User: The target is an SCP-2 sterol transfer family protein from Candidatus Hydrogenedentes: MSEVKAFFDGLAGRVNADKIAGMNAVFQFNLDDEVFVVAIADNAVQVSEGAVEKPSIQLTMTSADFLDLVSGKLNGQTAFLTGKLKVKGDMTLALKLQSVFNIGG

The starting antibody Fv, numbered sequentially along each chain: VH: QVQLVQSGAEVKKPGASVKVSCKASGYTFTVYLMHWVRQAPGQGLEWVGWIDPKSGETFYAQKFRGRVTMTRDTSISTAYMELSRLRSDDTAVYYCARPLHPYLFLLLAYWGRGTLVTVSS VL: QAVLTQPPSVSGAPGQRVTISCTGSSSNLGANGLVHWYQQLPGTAPKLLIYGNNIRPSGVPDRFSGSKSGTSASLAITGLQAEDEADYYCQSEGNDGTAVVFGGGTQLTVL

The predicted pose of the binder on its target:
């Protein structure tokens, strides 16, 4: 099991329920050759593997850079400015990365 | 062209409240955070906080928690900052500022001209 | 509370090079932290001058440059001109990356 997969397998237990209230969004994480999708709806979080056709937002980076991001070694704005993080879709959802997923910082 | 047009100067007595407005144009109001920054006469910049106009979520600098309230009206693309229990050291120019990019949300690229709030007895 | 320290003032003659330092801590200006710089001319709002440590927005002359090493950042101005006389502020992202921390500001005088 990759470290990236381990992160996503534990994600539902780490999400703050107050922060997802009323949210309907699909986050797709393209991390090297692995794809994880986090769907938030009905006050619940569902994690799956494999791309979906119309995610709300896509985040693309290497698996190594992603692990640095979630551990706090890599700042999300730095990753964006240096091209380590690419974002497509509803960019206002990026504000939720810290509050919902405790990513970056 | 991005524009942030702020309300006019205010004179208040200690203990009162003030509400400053910032009307945005030239962009989609709900896409970007709106920041508030103040500057006392002859002093440096002091960050007050931000509001997410889409959700209404706010984040305030610790110094202002309990005294500041940020709101917005998306129908007229206007952000508001209200500061209560005013003291003489709240005398400052209050700026609204918008980030350069939604993802560079701490990078304050566009500024209003400022609103002078004077607190005197 | 996190503090960014700038010299209160610096000066230089026209045509010379000046630098303005900005010193933080690992909690506000760590190895991967970003520094932004603002110029404030007298009686005006701040203007974004340098962002992401060393990136110039469109319209900023290349005689302005930024750098960062560890918890220290520097703004350099070469070919100093009279219109560069202003206050300069550095800014970081705060402890949790959701807040703005300004330095105390540096008054640049052109002699």
């Amino acid at each position: 099991m990759s470290e990236v997969k381990a992160f996503f397998d534990g994600l539902a237990g780490r999400v703050n329920a107050d922060k997802i209230a009323g949210m309907n969004a699909v986050f797709q994480f393209n991390l090297d050759d692995e794809v994880f999708v986090v769907a938030i709806a009905d006050n619940a979080v569902q994690v799956s593997e494999g791309a979906v056709e119309k995610p709300s937002i896509q985040l693309t980076m290497t698996s190594a850079d992603f692990l640095d991001l979630v551990s706090g070694k890599l700042n999300g704005q730095t990753a964006f400015l240096t091209g380590k993080l690419k974002v497509k879709g509803d960019m206002t959802l990026a504000l939720k990365l810290q509050s919902v997923f405790n990513i970056g910082g | 062209q991005v524009q942030l047009v702020q309300s006019g100067a205010e004179v208040k007595k200690p203990g009162a409240s003030v509400k400053v407005s910032c009307k945005a144009s030239g962009y989609t109001f709900t896409v970007y955070l709106m920041h508030w920054v103040r500057q006392a006469p002859g002093q440096g910049l002091e960050w007050v906080g931000w509001i997410d106009p889409k959700s209404g979520e706010t984040f305030y600098a610790q110094k202002f928690r309990g005294r500041v309230t940020m709101t917005r009206d998306t129908s007229i693309s206007t952000a508001y900052m209200e500061l209560s229990r005013l003291r003489s050291d709240d005398t400052a120019v209050y700026y609204c500022a918008r980030p350069l990019h939604p993802y560079l949300f701490l990078l304050l690229a566009y500024w209003g001209r400022g609103t002078l709030v004077t607190v005197s007895s | 509370q996190a503090v960014l320290t700038q010299p209160p003032s610096v000066s230089g003659a026209p045509g010379q090079r000046v630098t303005i330092s900005c010193t933080g801590s690992s909690s506000n200006l760590g190895a991967n932290g970003l520094v932004h710089w603002y110029q404030q001319l007298p009686g005006t709002a701040p203007k974004l001058l340098i962002y992401g440590n060393n990136i110039r927005p469109s319209g900023v002359p290349d005689r302005f440059s930024g750098s960062k090493s560890g918890t220290s950042a520097s703004l350099a101005i070469t070919g100093l001109q009279a219109e560069d006389e202003a206050d300069y502020y550095c800014q970081s992202e705060g402890n949790d990356g959701t807040a703005v921390v300004f330095g105390g500001g540096t008054q640049l005088t052109v002699l």

Advisor: All structures and binding outcomes here are computed predictions, not measurements.

User: The first change is D to N at VH position 52. The start has no reliable pose to show what D52 touches. Report the expected binding outcome.

Advisor: Likely much improved, so this variant becomes the reference. VH N52, in CDR-H2, rests against target T92. The side chain keeps its size but loses its charge, suggesting that a carboxylate is unwelcome here.

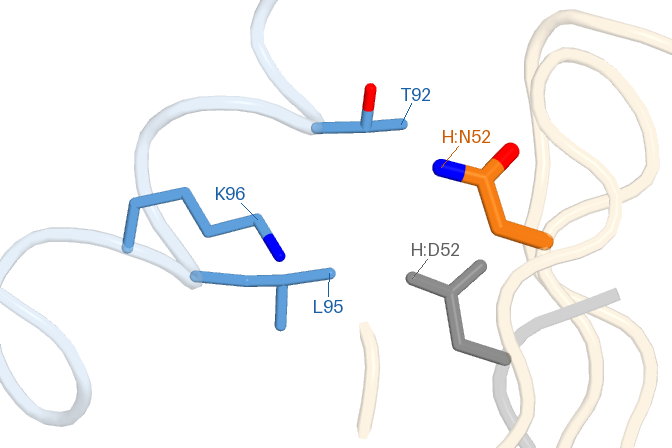
D to N at VH position 52, with the old side chain gray, the new one orange, and target T92, L95 and K96 blue. Throughout, dashed lines are the polar contacts of just the one model drawn; some don't hold up in repeat predictions, and the text doesn't count them.

User: Next come F to A at VH position 105 and T to L at VL position 98, together. VH F105 touches target L95, while VL T98 has no lasting contact. Is this variant a stronger binder?

Advisor: Yes, it is predicted to be stronger, and both changes carry forward. VH A105 still touches target L95, and VL L98 reaches target L95 and K96. Among other shifts, VH W50 meets target T92, VH Y103 hydrogen-bonds to the target G89 backbone, and VH K54 loses its salt bridge to target D90. The added leucine packing may help, but neither change can be credited alone.

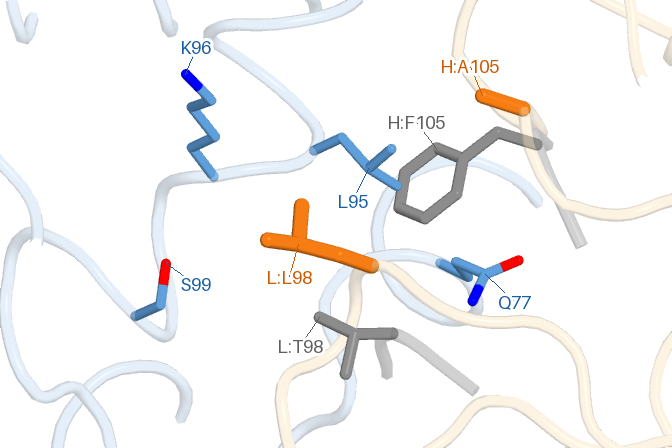
F to A at VH position 105 and T to L at VL position 98, with target Q77, L95, K96 and S99.

User: VH A105, in CDR-H3, contacts target L95. Does A to W at position 105 improve complementarity?

Advisor: No, predicted binding is about the same, so alanine stays. The tryptophan lies against target Q77, A94 and L95, and its backbone hydrogen-bonds to Q77. Losses elsewhere, including VH L106 against target L95, may offset these gains.

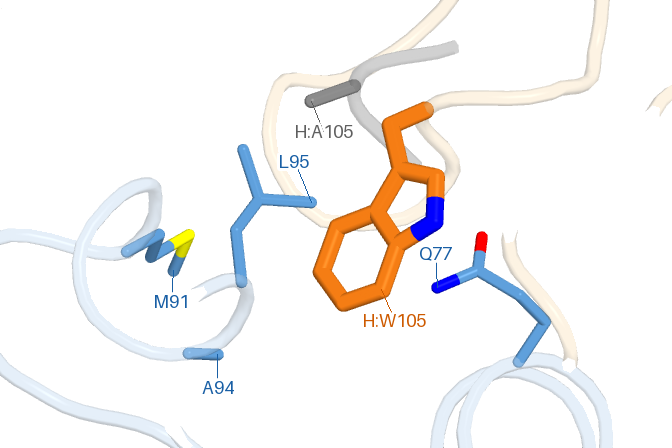
A to W at VH position 105, with target Q77, M91, A94 and L95.

User: VH Y103, also in CDR-H3, sits among target F80, V87, G89, M91 and A94, bonding to the G89 backbone. Can you tell me whether Y to W at position 103 improves or worsens binding?

Advisor: It worsens predicted binding, and tyrosine stays. Tryptophan also reaches target K88 and D90, and its hydrogen bond goes to the target V87 backbone instead. Despite touching more, the larger ring probably fits this mostly nonpolar site less well.

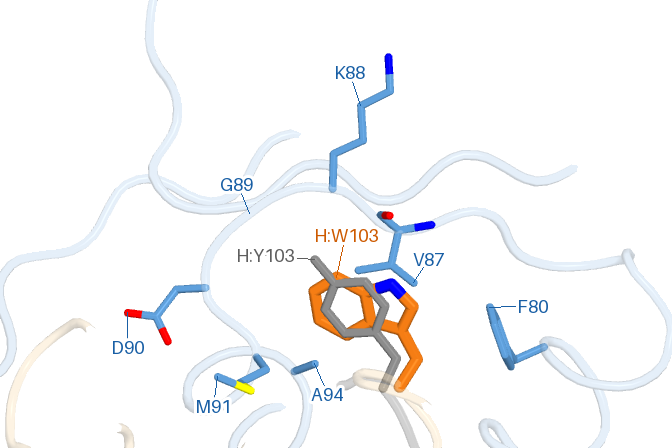
Y to W at VH position 103, with target F80, V87 through M91, and A94.

User: Starting from that same tyrosine and its contacts, would Y to R at VH position 103 be a gain or a loss?

Advisor: A large predicted loss, so the reference holds. Arginine touches target F80 and V87 and bonds to the V87 backbone, but gives up target G89, M91 and A94. VL E93 also loses its hydrogen bond to target Q77. A flexible, charged chain seems a poor substitute for an aromatic ring here.

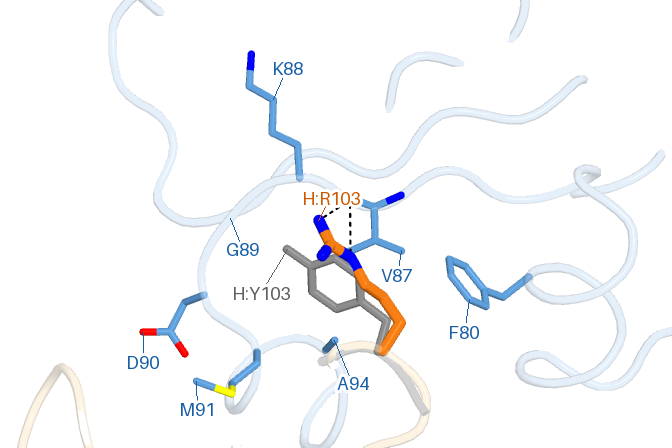
Y to R at VH position 103, with target F80, V87 through M91, and A94.

User: VL G97, in CDR-L3, only grazes target L95 and Q98. Choose one label for G to N at position 97: beneficial, detrimental or neutral.

Advisor: Neutral in the prediction, so glycine stays. Asparagine brushes the same residues plus target G104 and G105, apparently too lightly to matter. VH Y103 loses its bond to target G89, which hints that this bond is not essential by itself.

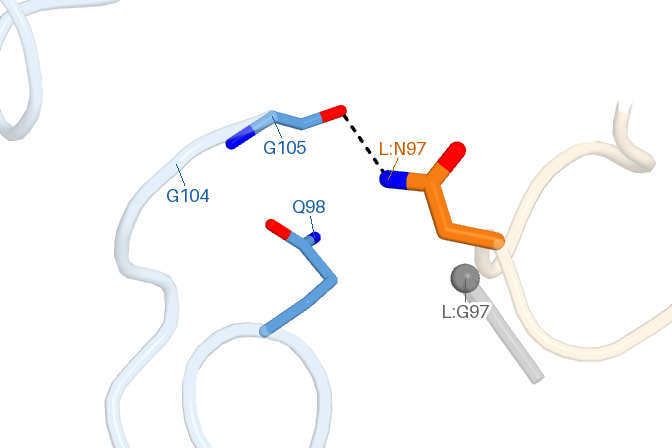
G to N at VL position 97, with target Q98, G104 and G105.

User: VL N32, in CDR-L1, hydrogen-bonds to the backbone of target G72 and K73. It also touches target N75 and bonds to it through its own backbone. Report the expected outcome of N to Q at position 32.

Advisor: Likely improved, and this becomes the reference. Glutamine keeps the bonds to target K73 and N75, drops the one to G72, and leans on K73 instead of N75. Its extra methylene may let the amide sit more comfortably along this target loop.

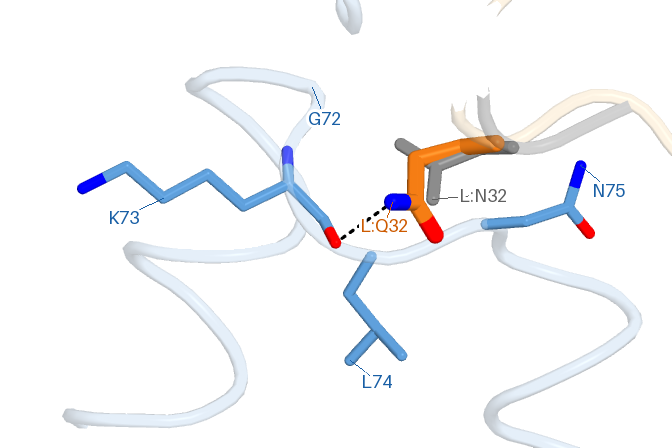
N to Q at VL position 32, with target G72, K73, L74 and N75.

User: In this reference, VH N52 hydrogen-bonds to target T92. Does N to L at position 52 make a stronger binder?

Advisor: No, it is predicted to be far weaker, and asparagine stays. Leucine touches target T92, but its side chain cannot bond to the hydroxyl. VH W50 also loses contact with that threonine. Since aspartate fares poorly too, the position seems to need a polar but uncharged group.

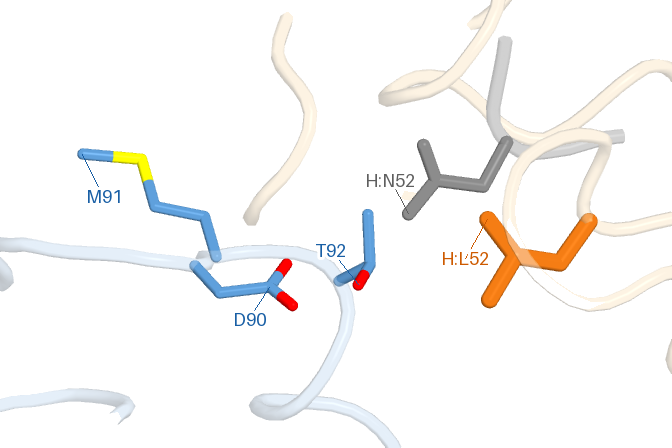
N to L at VH position 52, with target D90, M91 and T92.

User: VH L104, in CDR-H3, lies against Q77, F80 and L81 on a target helix. Does L to S at position 104 improve the fit?

Advisor: No, modelled binding is essentially unchanged, and leucine stays. Serine only skims those residues, so the leucine's packing may contribute less than it appears to.

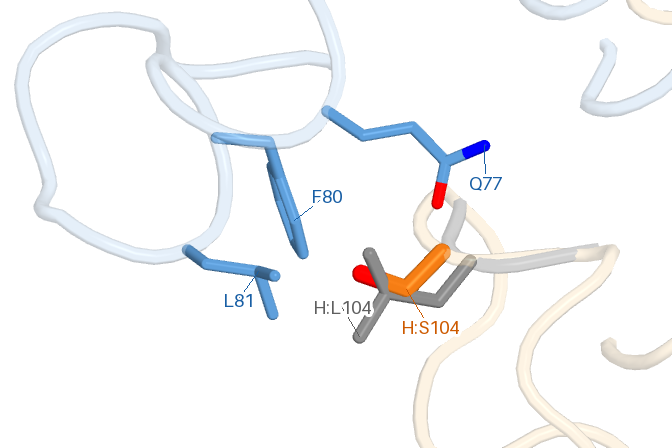
L to S at VH position 104, with target Q77, F80 and L81.

User: Now take Y to R at VH position 103 with D to M at VL position 96. The tyrosine contacts target F80, V87, M91 and A94 and bonds to G89, while the aspartate grazes target K19, L95, Q98 and S99. Does the pair improve or worsen binding?

Advisor: It greatly worsens predicted binding, and neither change is kept. VL M96 settles against target Q98 and S99. VH R103 touches target F80, V87 and M91 and bonds to the V87 backbone. Arginine is the likely cause given its earlier result, though methionine's own effect is unknown.

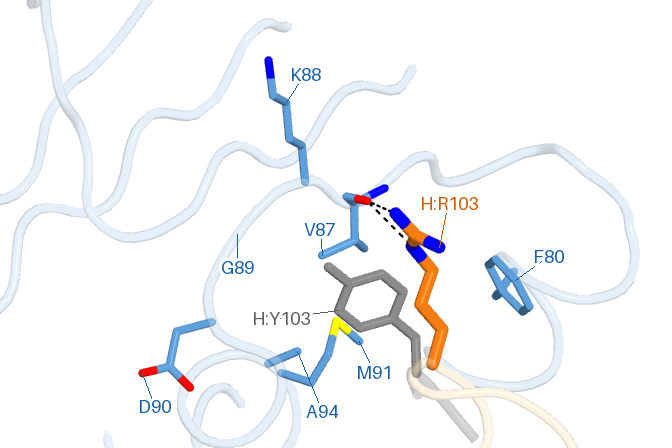
Y to R at VH position 103 in the paired variant, with target F80, V87 through M91, and A94.

User: Would Y to R at VH position 103 alone, replacing those same tyrosine contacts, be a gain or a loss against the current reference?

Advisor: Again a large predicted loss, so tyrosine remains. Arginine now touches only target F80 and V87, with no hydrogen bond. It could therefore account for the paired result without the methionine.

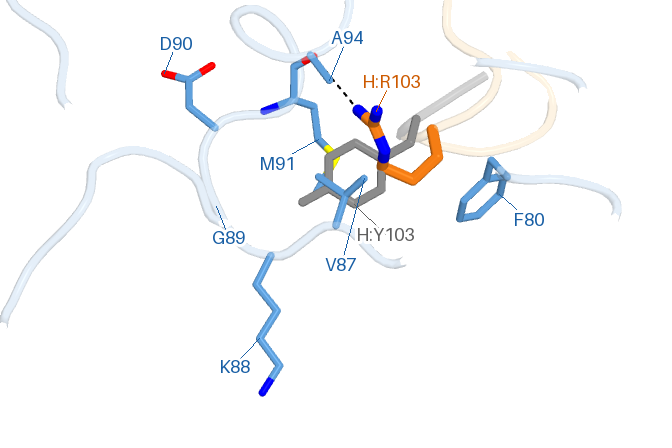
Y to R at VH position 103 alone, with target F80, V87 through M91, and A94.

User: VL L98, in CDR-L3, rests on target L95 and K96. Is L to D at position 98 beneficial, detrimental or neutral?

Advisor: Strongly detrimental in the prediction, so leucine stays. Aspartate makes no stable contact, even with target K96. The earlier threonine makes none either, suggesting that this spot rewards nonpolar packing against the target's leucine and the carbon chain of its lysine.

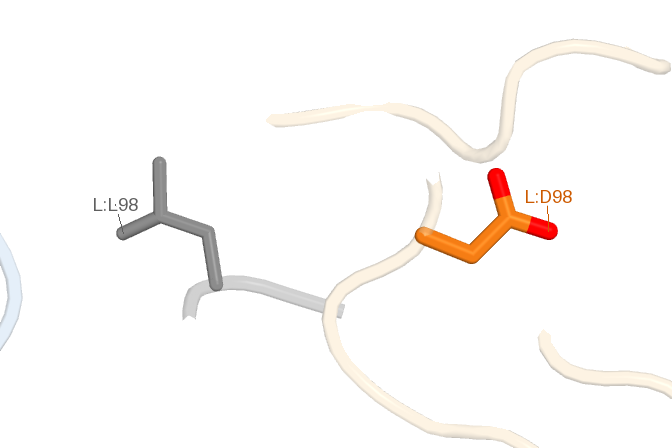
L to D at VL position 98, with the old binder overlaid on the new pose and no target residue near enough to draw.

User: VH V31, in CDR-H1, just brushes target M91. Report the expected outcome of V to D at position 31.

Advisor: Likely improved, and it becomes the reference. Aspartate also only brushes target M91, so its own contacts do not explain the gain. Elsewhere, VL L34 picks up target T78 and L81, and the backbone bond of VL Q32 moves from target N75 to T78, perhaps reflecting a small shift in pose.

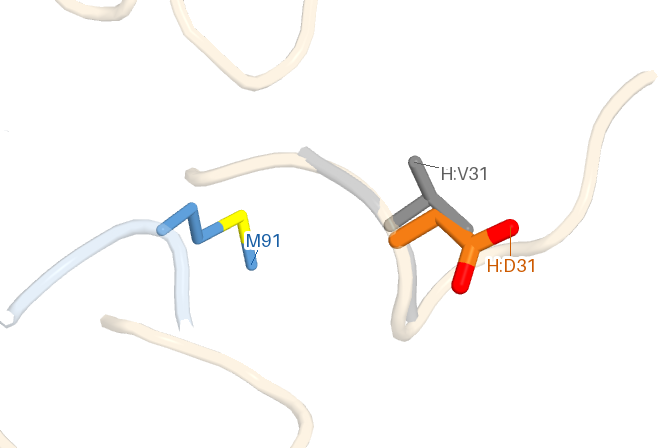
V to D at VH position 31, with target M91.

User: VH L104 now contacts target F80 and L81. Is the variant with L to F at position 104 a stronger binder?

Advisor: No, it is expected to be weaker, and leucine stays. Phenylalanine keeps those contacts and adds target Q77, but VL L34 loses target T78. With serine tolerated earlier, excess bulk seems to matter more here than lost packing.

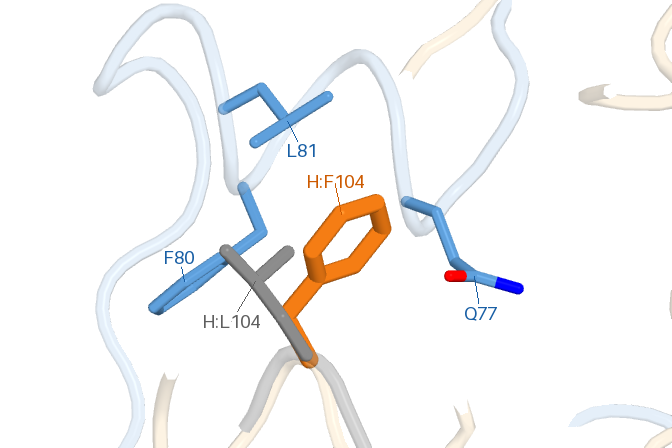
L to F at VH position 104, with target Q77, F80 and L81.

User: VH H101, in CDR-H3, sits against target F80. Does H to L at position 101 improve complementarity?

Advisor: No, predicted binding worsens, so histidine stays. Leucine hardly reaches target F80. A flat ring probably meets that aromatic side chain better than a branched one does.

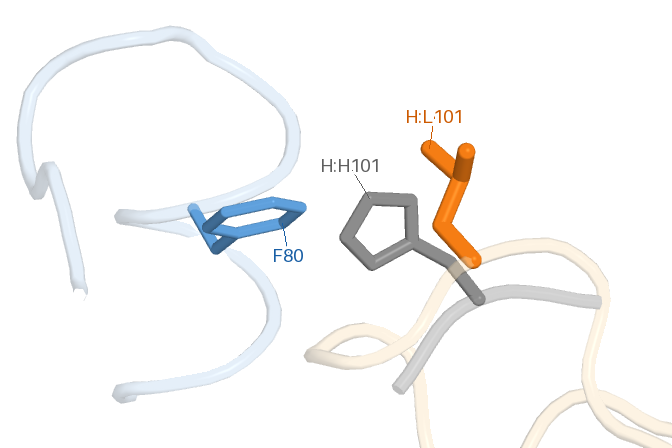
H to L at VH position 101, with target F80.

User: Which design ranks best overall?

Advisor: The current reference, which is predicted to bind far better than the start. In VH it carries V to D at position 31, D to N at position 52 and F to A at position 105. In VL it carries N to Q at position 32 and T to L at position 98.

Its sequence: VH: QVQLVQSGAEVKKPGASVKVSCKASGYTFTDYLMHWVRQAPGQGLEWVGWINPKSGETFYAQKFRGRVTMTRDTSISTAYMELSRLRSDDTAVYYCARPLHPYLALLLAYWGRGTLVTVSS VL: QAVLTQPPSVSGAPGQRVTISCTGSSSNLGAQGLVHWYQQLPGTAPKLLIYGNNIRPSGVPDRFSGSKSGTSASLAITGLQAEDEADYYCQSEGNDGLAVVFGGGTQLTVL

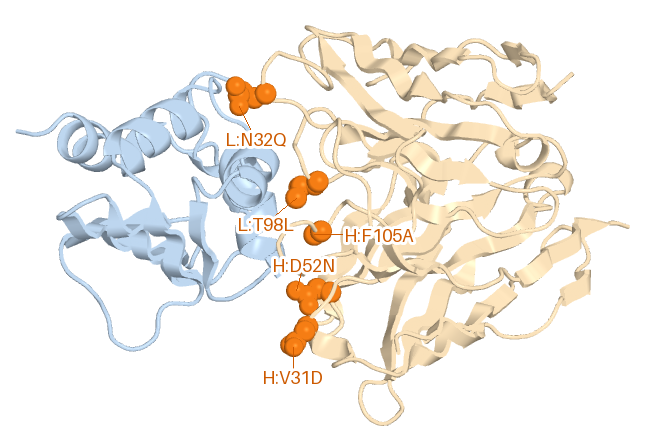
The final complex, with the target pale blue, the binder pale orange and side chains that differ from the start as orange spheres.

User: What does this target want from a binder?

Advisor: The predictions favor tyrosine at VH 103, set among target F80, V87, G89, M91 and A94, with histidine at VH 101 against target F80. They also favor a neutral amide at VH 52 to bond with target T92, and leucine at VL 98 to cover target L95 and K96. Glutamine at VL 32 helps beside target L74 and N75, and aspartate at VH 31 helps for unclear reasons. The modelled interface also has VH W50 on target T92 and L95, a salt bridge from VH E57 to target K96, and VL L34 on target Q77, T78 and L81, though no variant changes these.

VH 104 accepts leucine or serine, and VH 105 alanine or tryptophan, so extra contact does not by itself improve a design. The predictions most disfavor arginine at VH 103, aspartate or leucine at VH 52, and aspartate at VL 98, followed by larger rings at VH 103 or 104 and leucine at VH 101.